# Interface substitutions in an antibody Fv designed against a DUF3846 domain-containing protein

The target was a DUF3846 domain-containing protein: MIASPIEILIIRQDGSYQIEKVPSDIKRLSNLVGGHLQAKTTNSATLWFNSHGKREKLPTNYMATYLWWKLDPASESRDTISGPCVITGPANDVLEATDIYPDVLDLHAAMDLAHEEVRP

The starting antibody Fv, with each chain numbered sequentially, was: VH: QVELVQSGAEVKKPGESLKISCKGSGYRFTIFPIGWVRQAPGKGLEWMGIIYYLIGTIRYSPSFQGQVTISADKSISTAYLQWSSLKASDTAMYYCARLGEPPIAQAYEYWGQGTLVTVSS VL: DIALTQPASVSGSPGQSITISCTGTSSDIGGYDYVSWYQQHPGKAPKLMIYEVSERPSGVSNRFSGSKSGNTASLTISGLQAEDEADYYCSSYDDSNGTLVFGGGTKLTVL

Predicted structure:
Amino acid sequence: MIASPIEILIIRQDGSYQIEKVPSDIKRLSNLVGGHLQAKTTNSATLWFNSHGKREKLPTNYMATYLWWKLDPASESRDTISGPCVITGPANDVLEATDIYPDVLDLHAAMDLAHEEVRP
Amino acid sequence: QVELVQSGAEVKKPGESLKISCKGSGYRFTIFPIGWVRQAPGKGLEWMGIIYYLIGTIRYSPSFQGQVTISADKSISTAYLQWSSLKASDTAMYYCARLGEPPIAQAYEYWGQGTLVTVSS
Amino acid sequence: DIALTQPASVSGSPGQSITISCTGTSSDIGGYDYVSWYQQHPGKAPKLMIYEVSERPSGVSNRFSGSKSGNTASLTISGLQAEDEADYYCSSYDDSNGTLVFGGGTKLTVL
Repeated sequence: MIASPIEILIIRQDGSYQIEKVPSDIKRLSNLVGGHLQAKTTNSATLWFNSHGKREKLPTNYMATYLWWKLDPASESRDTISGPCVITGPANDVLEATDIYPDVLDLHAAMDLAHEEVRP
Repeated sequence: QVELVQSGAEVKKPGESLKISCKGSGYRFTIFPIGWVRQAPGKGLEWMGIIYYLIGTIRYSPSFQGQVTISADKSISTAYLQWSSLKASDTAMYYCARLGEPPIAQAYEYWGQGTLVTVSS
Repeated sequence: DIALTQPASVSGSPGQSITISCTGTSSDIGGYDYVSWYQQHPGKAPKLMIYEVSERPSGVSNRFSGSKSGNTASLTISGLQAEDEADYYCSSYDDSNGTLVFGGGTKLTVL
């Protein structure tokens, strides 16, 4: 398959992040999250993460979790994401990752600014 | 060393307003929510509500919805519990508490020392 | 309005084991593994003893253990000591409003 690059947001469990253009490639997404790739899909985004992250005792990814809860309020207080998380646009009907929406990037930037303001 | 330090004891009359505080230190205040718990004299613990500062969510127990206001000021790492008009039945010890890891467990690992509020004529 | 039911009191002798029950519904204890237990000595703030049904925080003695079956959670204290005399509260996530609920509390007396 020849995949066009897509823009993605990578959030690490320590709150650091990167915005990158990468091929829409499930193997690359899996490597970015440390294997066992799973997705949580919302109306405006898909969050990709390691499904074994809690079992492997990976740290809670607070920024990714709170971003997920803002994007899908029904999930608030009911589940969390552990380990690195990749955010893309909604996965298409063949489960391929798509470009992250600008509105999702804006939401993350606002949350990151609030988090940075209370850093020691 | 996570620490929650609450404002001092209060003696108030019915109808007066009150705002008590809980200052957090030793952790990133906006990441971890703060809950409030009431304990009337000789009675059990009652969960009042929680504030998730980073996402702007405040949840109240049905018993306390509309009875108190929970808020926070991130610039001074402080959460607040507030009454517009105190009643004698508001006499109690009030604790703030922070969730531990993992936060989904809804387990309050860190507790303030408590603020005793006495409301009497 | 959903409350967790605990016995008002339990007692035991030093060295024995006791169990405190906490009964809820399928919307709280029965539906989720977010059950905690707190110990409170007179005049002190509560102390977390058990979370996620059976996990102990660092520094809590392995004499304290937790379990659940159906809608009932249990705290077991083995090798009972005088210092264990306190009030004990269970708590659970409650899915009906996405909130937390405490049990009514149990006074443990060590004779």

Every structure, and every gain, loss or lack of change in binding, was estimated by computation rather than measured.

## The loops facing target Tyr62, Ser77 and Arg78

The first round introduced heavy Pro103→Val and Gln106→Tyr, both in CDR-H3, and was predicted to boost binding. Heavy Val103 lay against target Tyr62 as the proline had, and heavy Tyr106, like the glutamine, only grazed target Ser77. The new contact came from their neighbour, heavy Ile104, which now met target Trp69. Removing the rigid proline may have let the loop settle differently, although neither substitution was tested alone. Both entered the parent sequence, the best design so far, on which the next round was built.

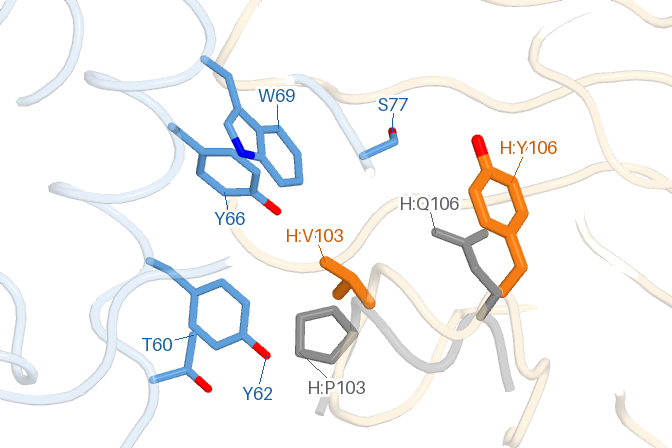
Heavy Pro103→Val and Gln106→Tyr near target Tyr62, Trp69 and Ser77, with old side chains in gray, new ones in orange and target residues in blue. Only one of the repeated predictions is pictured each time, with dashes for its possible hydrogen bonds; the discussion ignores those that don't recur across predictions.

In the second round, heavy Phe29→Tyr in CDR-H1 and light Tyr32→Gly in CDR-L1 were predicted to diminish binding. The original rings had made only glancing contact, heavy Phe29 with target Val118 and light Tyr32 with target Arg78. The variant could not be placed reliably on the target, so its contacts offered no explanation, and it was set aside.

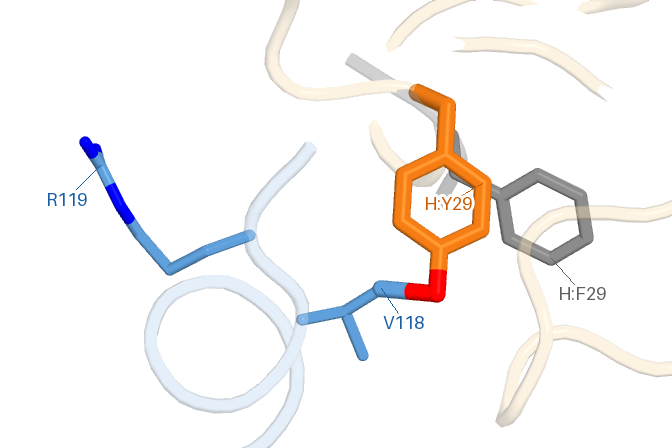
Heavy Phe29→Tyr beside target Val118 and Arg119.

The third round paired heavy Arg59→Lys in CDR-H2 with heavy Tyr106→Arg, and predicted binding received a boost. Heavy Arg59 had formed a salt bridge with target Glu76, whereas the lysine merely brushed Glu76 and Ser77. Heavy Arg106, however, rested against target Ser77 and donated a hydrogen bond to its backbone, a closer engagement than the tyrosine had managed. That gain may have outweighed the lost salt bridge. Both substitutions were carried forward.

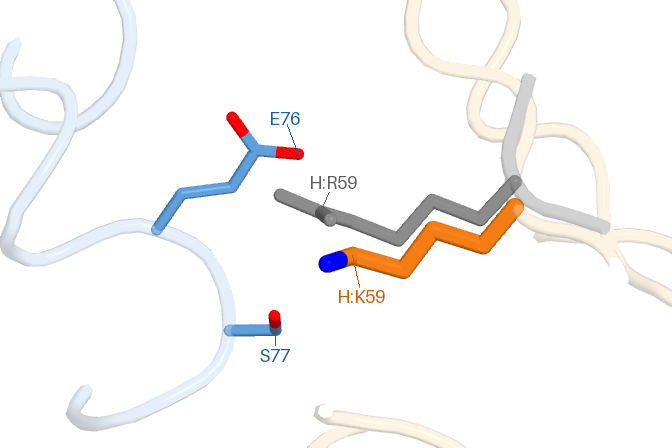
Heavy Arg59→Lys beside target Glu76 and Ser77.

Heavy Tyr27→Lys in CDR-H1 and light Tyr93→Trp in CDR-L3, tested in the fourth round, were predicted to diminish binding sharply. Heavy Lys27 reached target Pro120, where the tyrosine had had no stable partner, and the larger ring at light position 93 exchanged a marginal contact with target Arg78 for one with Ser77. Elsewhere, heavy Thr30 lost a hydrogen bond to target His115, and heavy Leu54 lost contact with target Met111. These indirect losses may have accounted for the decline. The parent sequence was retained.

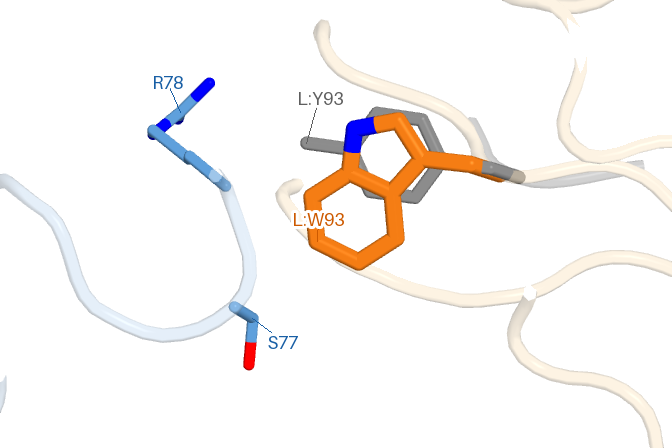
Light Tyr93→Trp beside target Ser77 and Arg78.

The fifth round combined heavy Tyr27→Lys with light Gly98→Ile in CDR-L3, a pairing predicted to boost binding. Neither residue at heavy position 27 held a steady contact. Light Ile98, unlike the glycine, supplied a branched side chain that fitted against target Ser77, Arg78 and Thr80.

The Fv also shifted on the target. Heavy Arg28 gained salt bridges to target Asp112 and Glu116 and a hydrogen bond to the backbone of Gly15. In exchange, heavy Thr30 lost its hydrogen bond to target His115, and heavy Ile31 and Leu54 left target Tyr62 and Ala114, respectively. Because this round and the previous one shared heavy Lys27, their opposite outcomes pointed to the light-chain substitutions as the deciding difference. Heavy Lys27 and light Ile98 both joined the parent sequence.

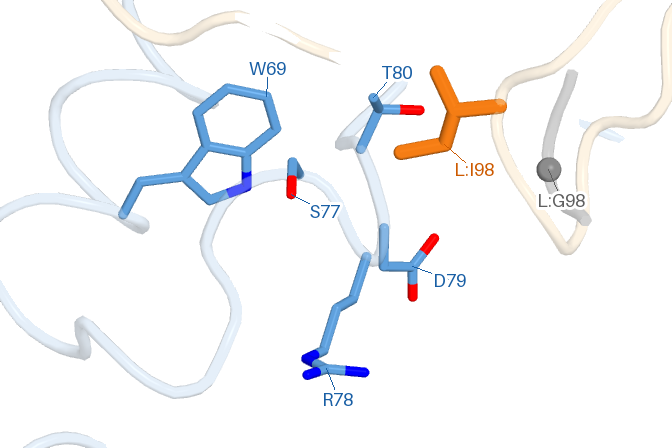
Light Gly98→Ile near target Ser77, Arg78 and Thr80, with the old binder superimposed on the new pose.

In the sixth round, heavy Ile55→Thr in CDR-H2 and light Ile98→Glu greatly diminished predicted binding. The smaller, more polar heavy Thr55 kept contact with target Tyr66 and Lys70 and bonded to Lys70 through its backbone, but no longer reached Trp69. Light Glu98 replaced the isoleucine's broad packing with a salt bridge to target Arg78. The pose moved, and although some contacts with target Tyr62 and Ser77 returned, heavy Arg28 lost its links to target Gly15, Asp112 and Glu116. The new polar bonds apparently could not compensate, and neither substitution was kept.

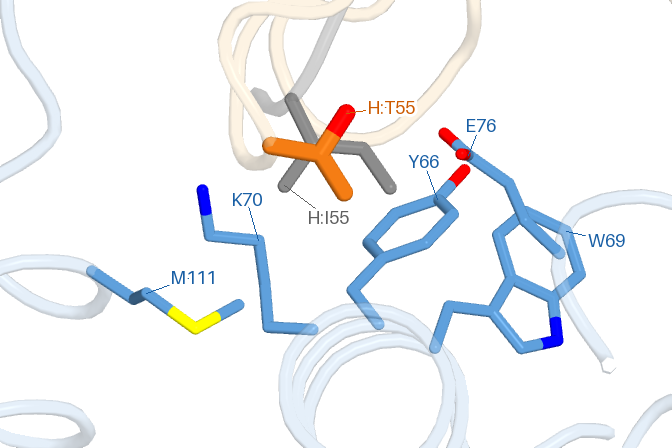
Heavy Ile55→Thr among target Tyr66, Trp69 and Lys70.

## The heavy-chain loops along the target helices and N-terminal segment

The seventh round tested heavy Arg28→His in CDR-H1 with light Asp95→Gly in CDR-L3 and was predicted to diminish binding severely. In the parent sequence, heavy Arg28 engaged target Gly15, Asp112, His115 and Glu116, while light Asp95 lay against target Lys54. No dependable pose emerged for the variant. Histidine, being shorter and mostly uncharged, would probably have struggled to bridge the two acidic residues. The pair was discarded.

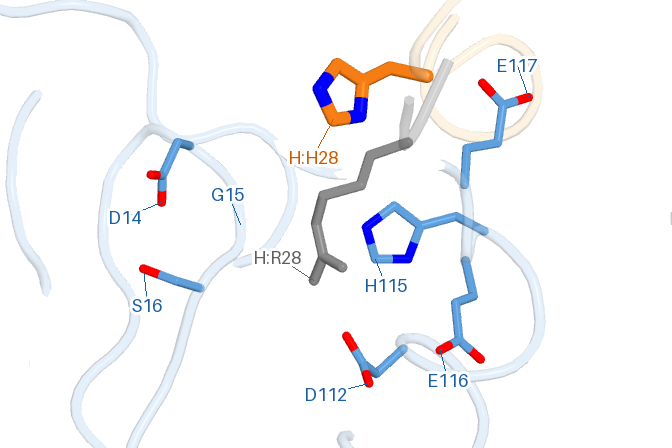
Heavy Arg28→His near target Gly15, Asp112, His115 and Glu116.

Heavy Leu54→Val in CDR-H2 and Pro102→Asn in CDR-H3 followed in the eighth round, and modelled binding was markedly diminished. Heavy Val54 preserved the leucine's contacts with target Met63, Tyr66 and His115 and added Met111. Heavy Asn102, by contrast, gave up the proline's packing against target Gln13 and Asp14 and only skimmed Pro59. The altered pose brought some new contacts but separated heavy Arg28 from target Gly15 and Glu116, and heavy Tyr52 from target Tyr62. Loss of the proline was thus a plausible but unproven cause. The parent sequence stood.

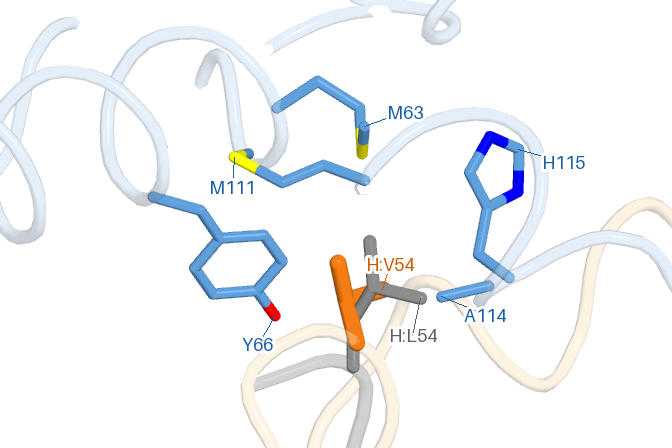
Heavy Leu54→Val among target Met63, Tyr66, Met111 and His115.

The ninth round brought together heavy Phe32→Asn in CDR-H1 and heavy Pro102→Arg, which were predicted to diminish binding strongly. The phenylalanine had leaned on target Tyr62, and the proline on target Gln13 and Asp14. The variant's position was too uncertain for its contacts to be read, but losing an aromatic surface and a loop constraint together could have undermined both sites. Neither substitution was adopted.

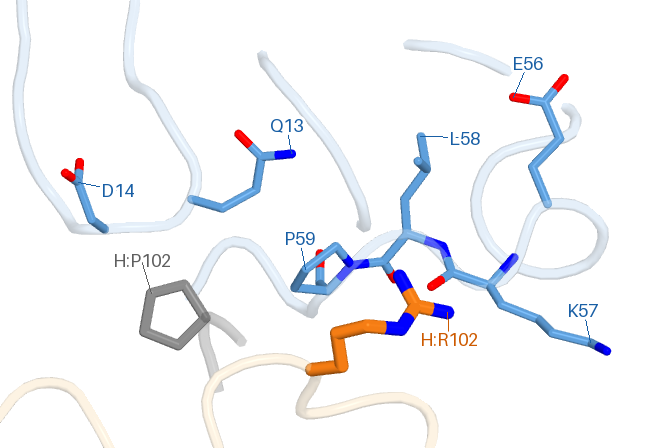
Heavy Pro102→Arg near target Gln13, Asp14 and Pro59, with the variant superimposed on the parent's pose.

In the tenth round, heavy Arg28→Tyr and Pro102→Tyr diminished computed binding by a wide margin, and the complex could not be modelled with confidence. A neutral tyrosine could not reproduce the arginine's salt bridges with target Asp112 and Glu116, and the other ring may have been too bulky where the proline had met target Gln13 and Asp14. The parent sequence was unchanged.

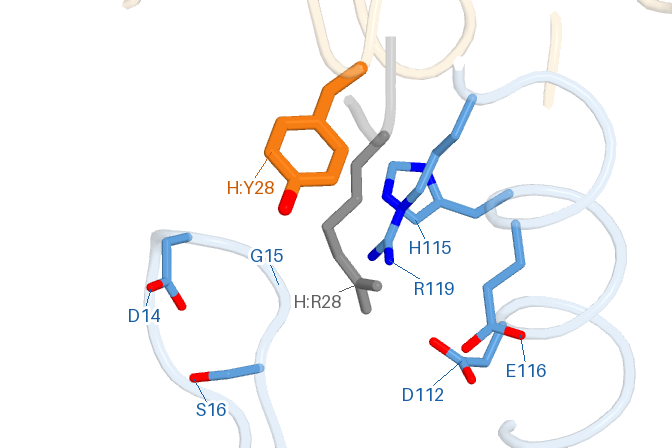
Heavy Arg28→Tyr near target Gly15, Asp112, His115 and Glu116.

The eleventh round, heavy Tyr52→Phe in CDR-H2 with heavy Arg106→Tyr, was predicted to diminish binding steeply. Heavy Tyr52 had touched target Tyr62, Tyr66 and Trp69, whereas phenylalanine, lacking only the hydroxyl, kept Trp69 alone. Heavy Arg106 had by this stage formed hydrogen bonds with target Ser82 and the backbone of Leu58, while its replacement bonded to target Ser77. The Fv moved, gaining some contacts but breaking the bonds from heavy Arg28 to target Gly15, Asp112 and His115. As in the third round, the design with arginine at heavy position 106 fared better, though neither comparison isolated it. The variant was dropped.

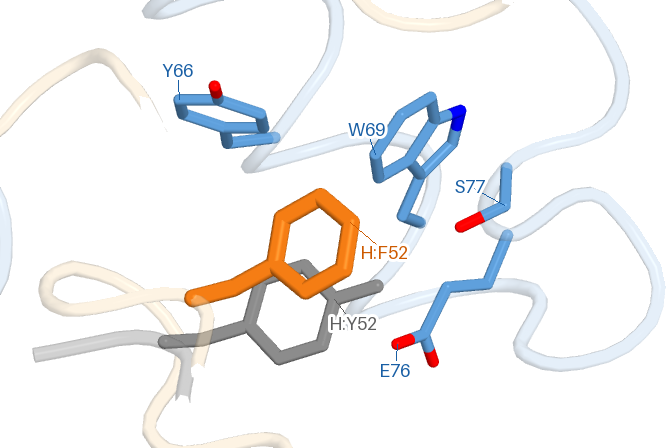
Heavy Tyr52→Phe near target Tyr66, Trp69 and Ser77, with the old binder superimposed on the new pose.

For the twelfth round, heavy Glu101→Tyr and Pro102→Arg in CDR-H3, the prediction was diminished binding. Heavy Glu101 had nestled against target Pro59, Thr60 and Tyr62, hydrogen bonding to the latter two side chains and to the Thr60 backbone. The tyrosine turned instead to target Gln13 and Asp14, the proline's former partners, and bonded to their backbone, while heavy Arg102 scarcely reached target Pro59. Heavy Tyr52 also parted from target Tyr62, and light Glu52 from target Lys57. A carboxylate, able to accept several hydrogen bonds, seemed better suited to the site, and the parent sequence was kept.

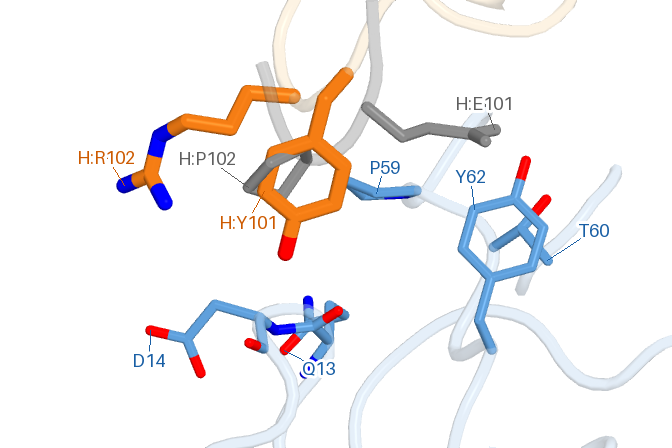
Heavy Glu101→Tyr and Pro102→Arg near target Gln13, Asp14, Pro59, Thr60 and Tyr62.

## The surfaces around target His115 and Tyr66

Heavy Arg28→Asn and Ile104→Leu, in the thirteenth round, were predicted to diminish binding greatly. The variant yielded no trustworthy pose. Heavy Ile104 no longer had a stable partner in the parent sequence, so the likelier cause was the short, neutral asparagine, which could not form the arginine's salt bridges to target Asp112 and Glu116. Both substitutions were rejected.

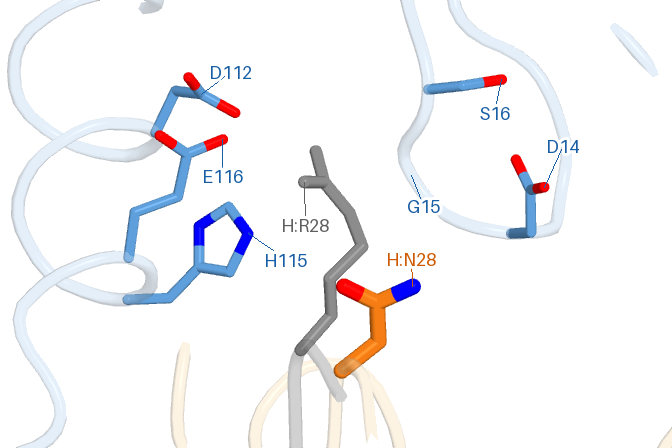
Heavy Arg28→Asn near target Asp112, His115 and Glu116, with the variant superimposed on the parent's pose.

The fourteenth round introduced heavy Phe32→Ser and Ile55→Asn, and predicted binding was sharply diminished. The original side chains had covered target Tyr62 and the patch formed by target Tyr66, Trp69 and Lys70, respectively. The new arrangement remained uncertain, but small polar groups were presumably poor partners for this largely aromatic surface. Neither was carried forward.

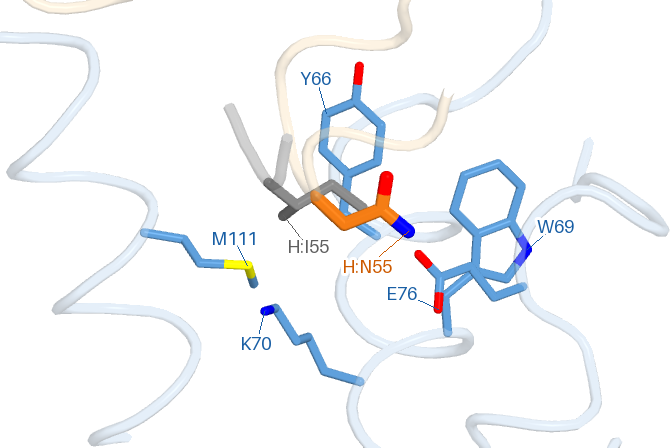
Heavy Ile55→Asn near target Tyr66, Trp69 and Lys70, with the variant superimposed on the parent's pose.

With heavy Arg28→Thr and light Asp95→Gln, the fifteenth round was predicted to diminish binding severely, and no reliable complex was obtained. Threonine lacked the reach and charge to pair with target Asp112 and Glu116, while glutamine removed a negative charge beside target Lys54. Histidine, tyrosine, asparagine and threonine at heavy position 28 had each accompanied a large loss, which suggested that the arginine mattered, although it had always changed alongside another residue. The parent sequence remained in place.

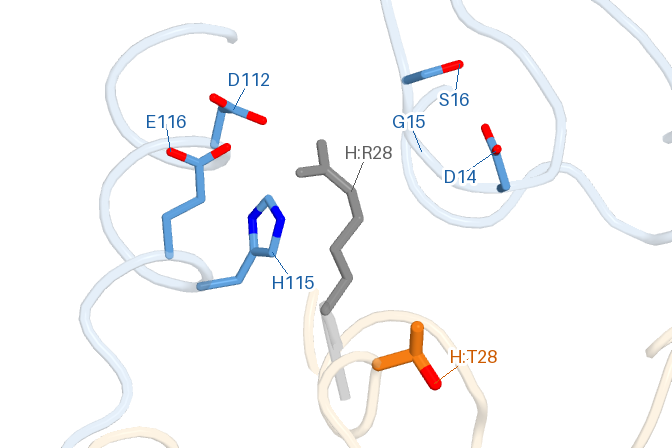
Heavy Arg28→Thr near target Asp112, His115 and Glu116, with the variant superimposed on the parent's pose.

In the sixteenth round, heavy Ile31→Met in CDR-H1 and heavy Tyr52→Arg strongly diminished modelled binding. Heavy Ile31 had sat against target Met63 and His115, with its backbone bonded to target Tyr66, and heavy Tyr52 had spanned target Tyr62, Tyr66 and Trp69. The variant could not be positioned with confidence. Flexible side chains, one of them charged, may have fitted less snugly than a branched residue and a ring. The pair was not retained.

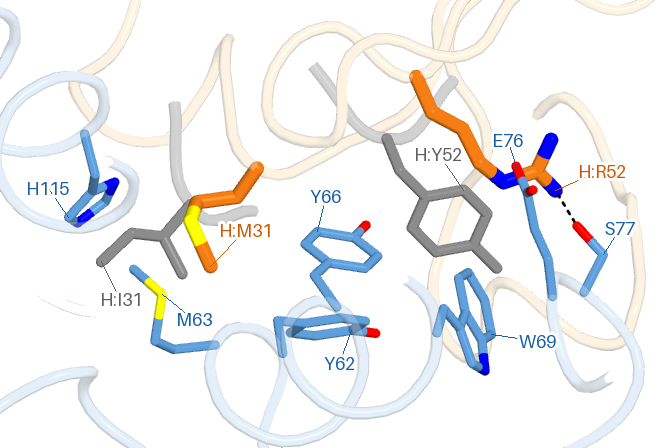
Heavy Ile31→Met and Tyr52→Arg among target Tyr62, Met63, Tyr66, Trp69 and His115.

## The interface as a whole

The best design was the one reached in the fifth round. It carried heavy Tyr27→Lys, Arg59→Lys, Pro103→Val and Gln106→Arg with light Gly98→Ile, which together were predicted to boost binding greatly over the start, and its interface was modelled with confidence.

Its sequence was: VH: QVELVQSGAEVKKPGESLKISCKGSGKRFTIFPIGWVRQAPGKGLEWMGIIYYLIGTIKYSPSFQGQVTISADKSISTAYLQWSSLKASDTAMYYCARLGEPVIARAYEYWGQGTLVTVSS VL: DIALTQPASVSGSPGQSITISCTGTSSDIGGYDYVSWYQQHPGKAPKLMIYEVSERPSGVSNRFSGSKSGNTASLTISGLQAEDEADYYCSSYDDSNITLVFGGGTKLTVL

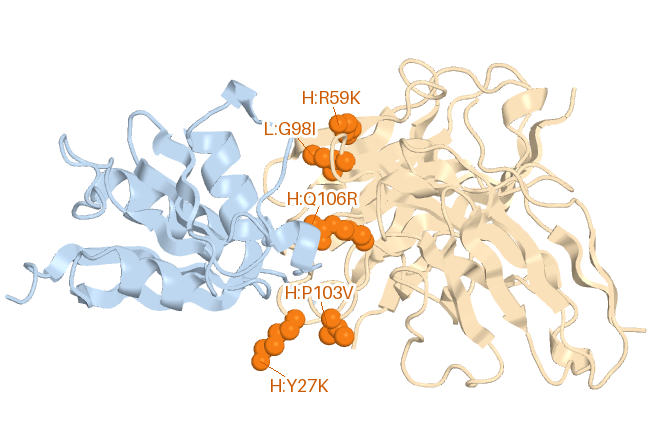
The final complex, with the target in pale blue, the binder in pale orange and side chains that differ from the start as orange spheres.

The predictions favored a binder that covered the target's helical face with aromatic and aliphatic side chains. Rings at heavy positions 32 and 52 and branched hydrophobic residues at heavy positions 31, 54 and 55 together met target Tyr62, Met63, Tyr66, Trp69 and His115. Isoleucine at light position 98 extended the packing to target Ser77, Arg78 and Thr80.

Around this core, the predictions favored charged side chains with several partners: arginine at heavy position 28 for target Asp112 and Glu116, glutamate at heavy position 101 for target Thr60 and Tyr62, and arginine at heavy position 106 for target Leu58 and Ser82. Proline was preferred at heavy position 102, beside target Gln13 and Asp14.

Because substitutions came in pairs, these preferences remained inferences. Within that limit, the predictions argued against replacing heavy Arg28 or Pro102, placing small polar residues on the aromatic surface, or trading broad packing for a single salt bridge. Even conservative changes warranted caution when the accompanying shift in pose pulled heavy Arg28 from its partners.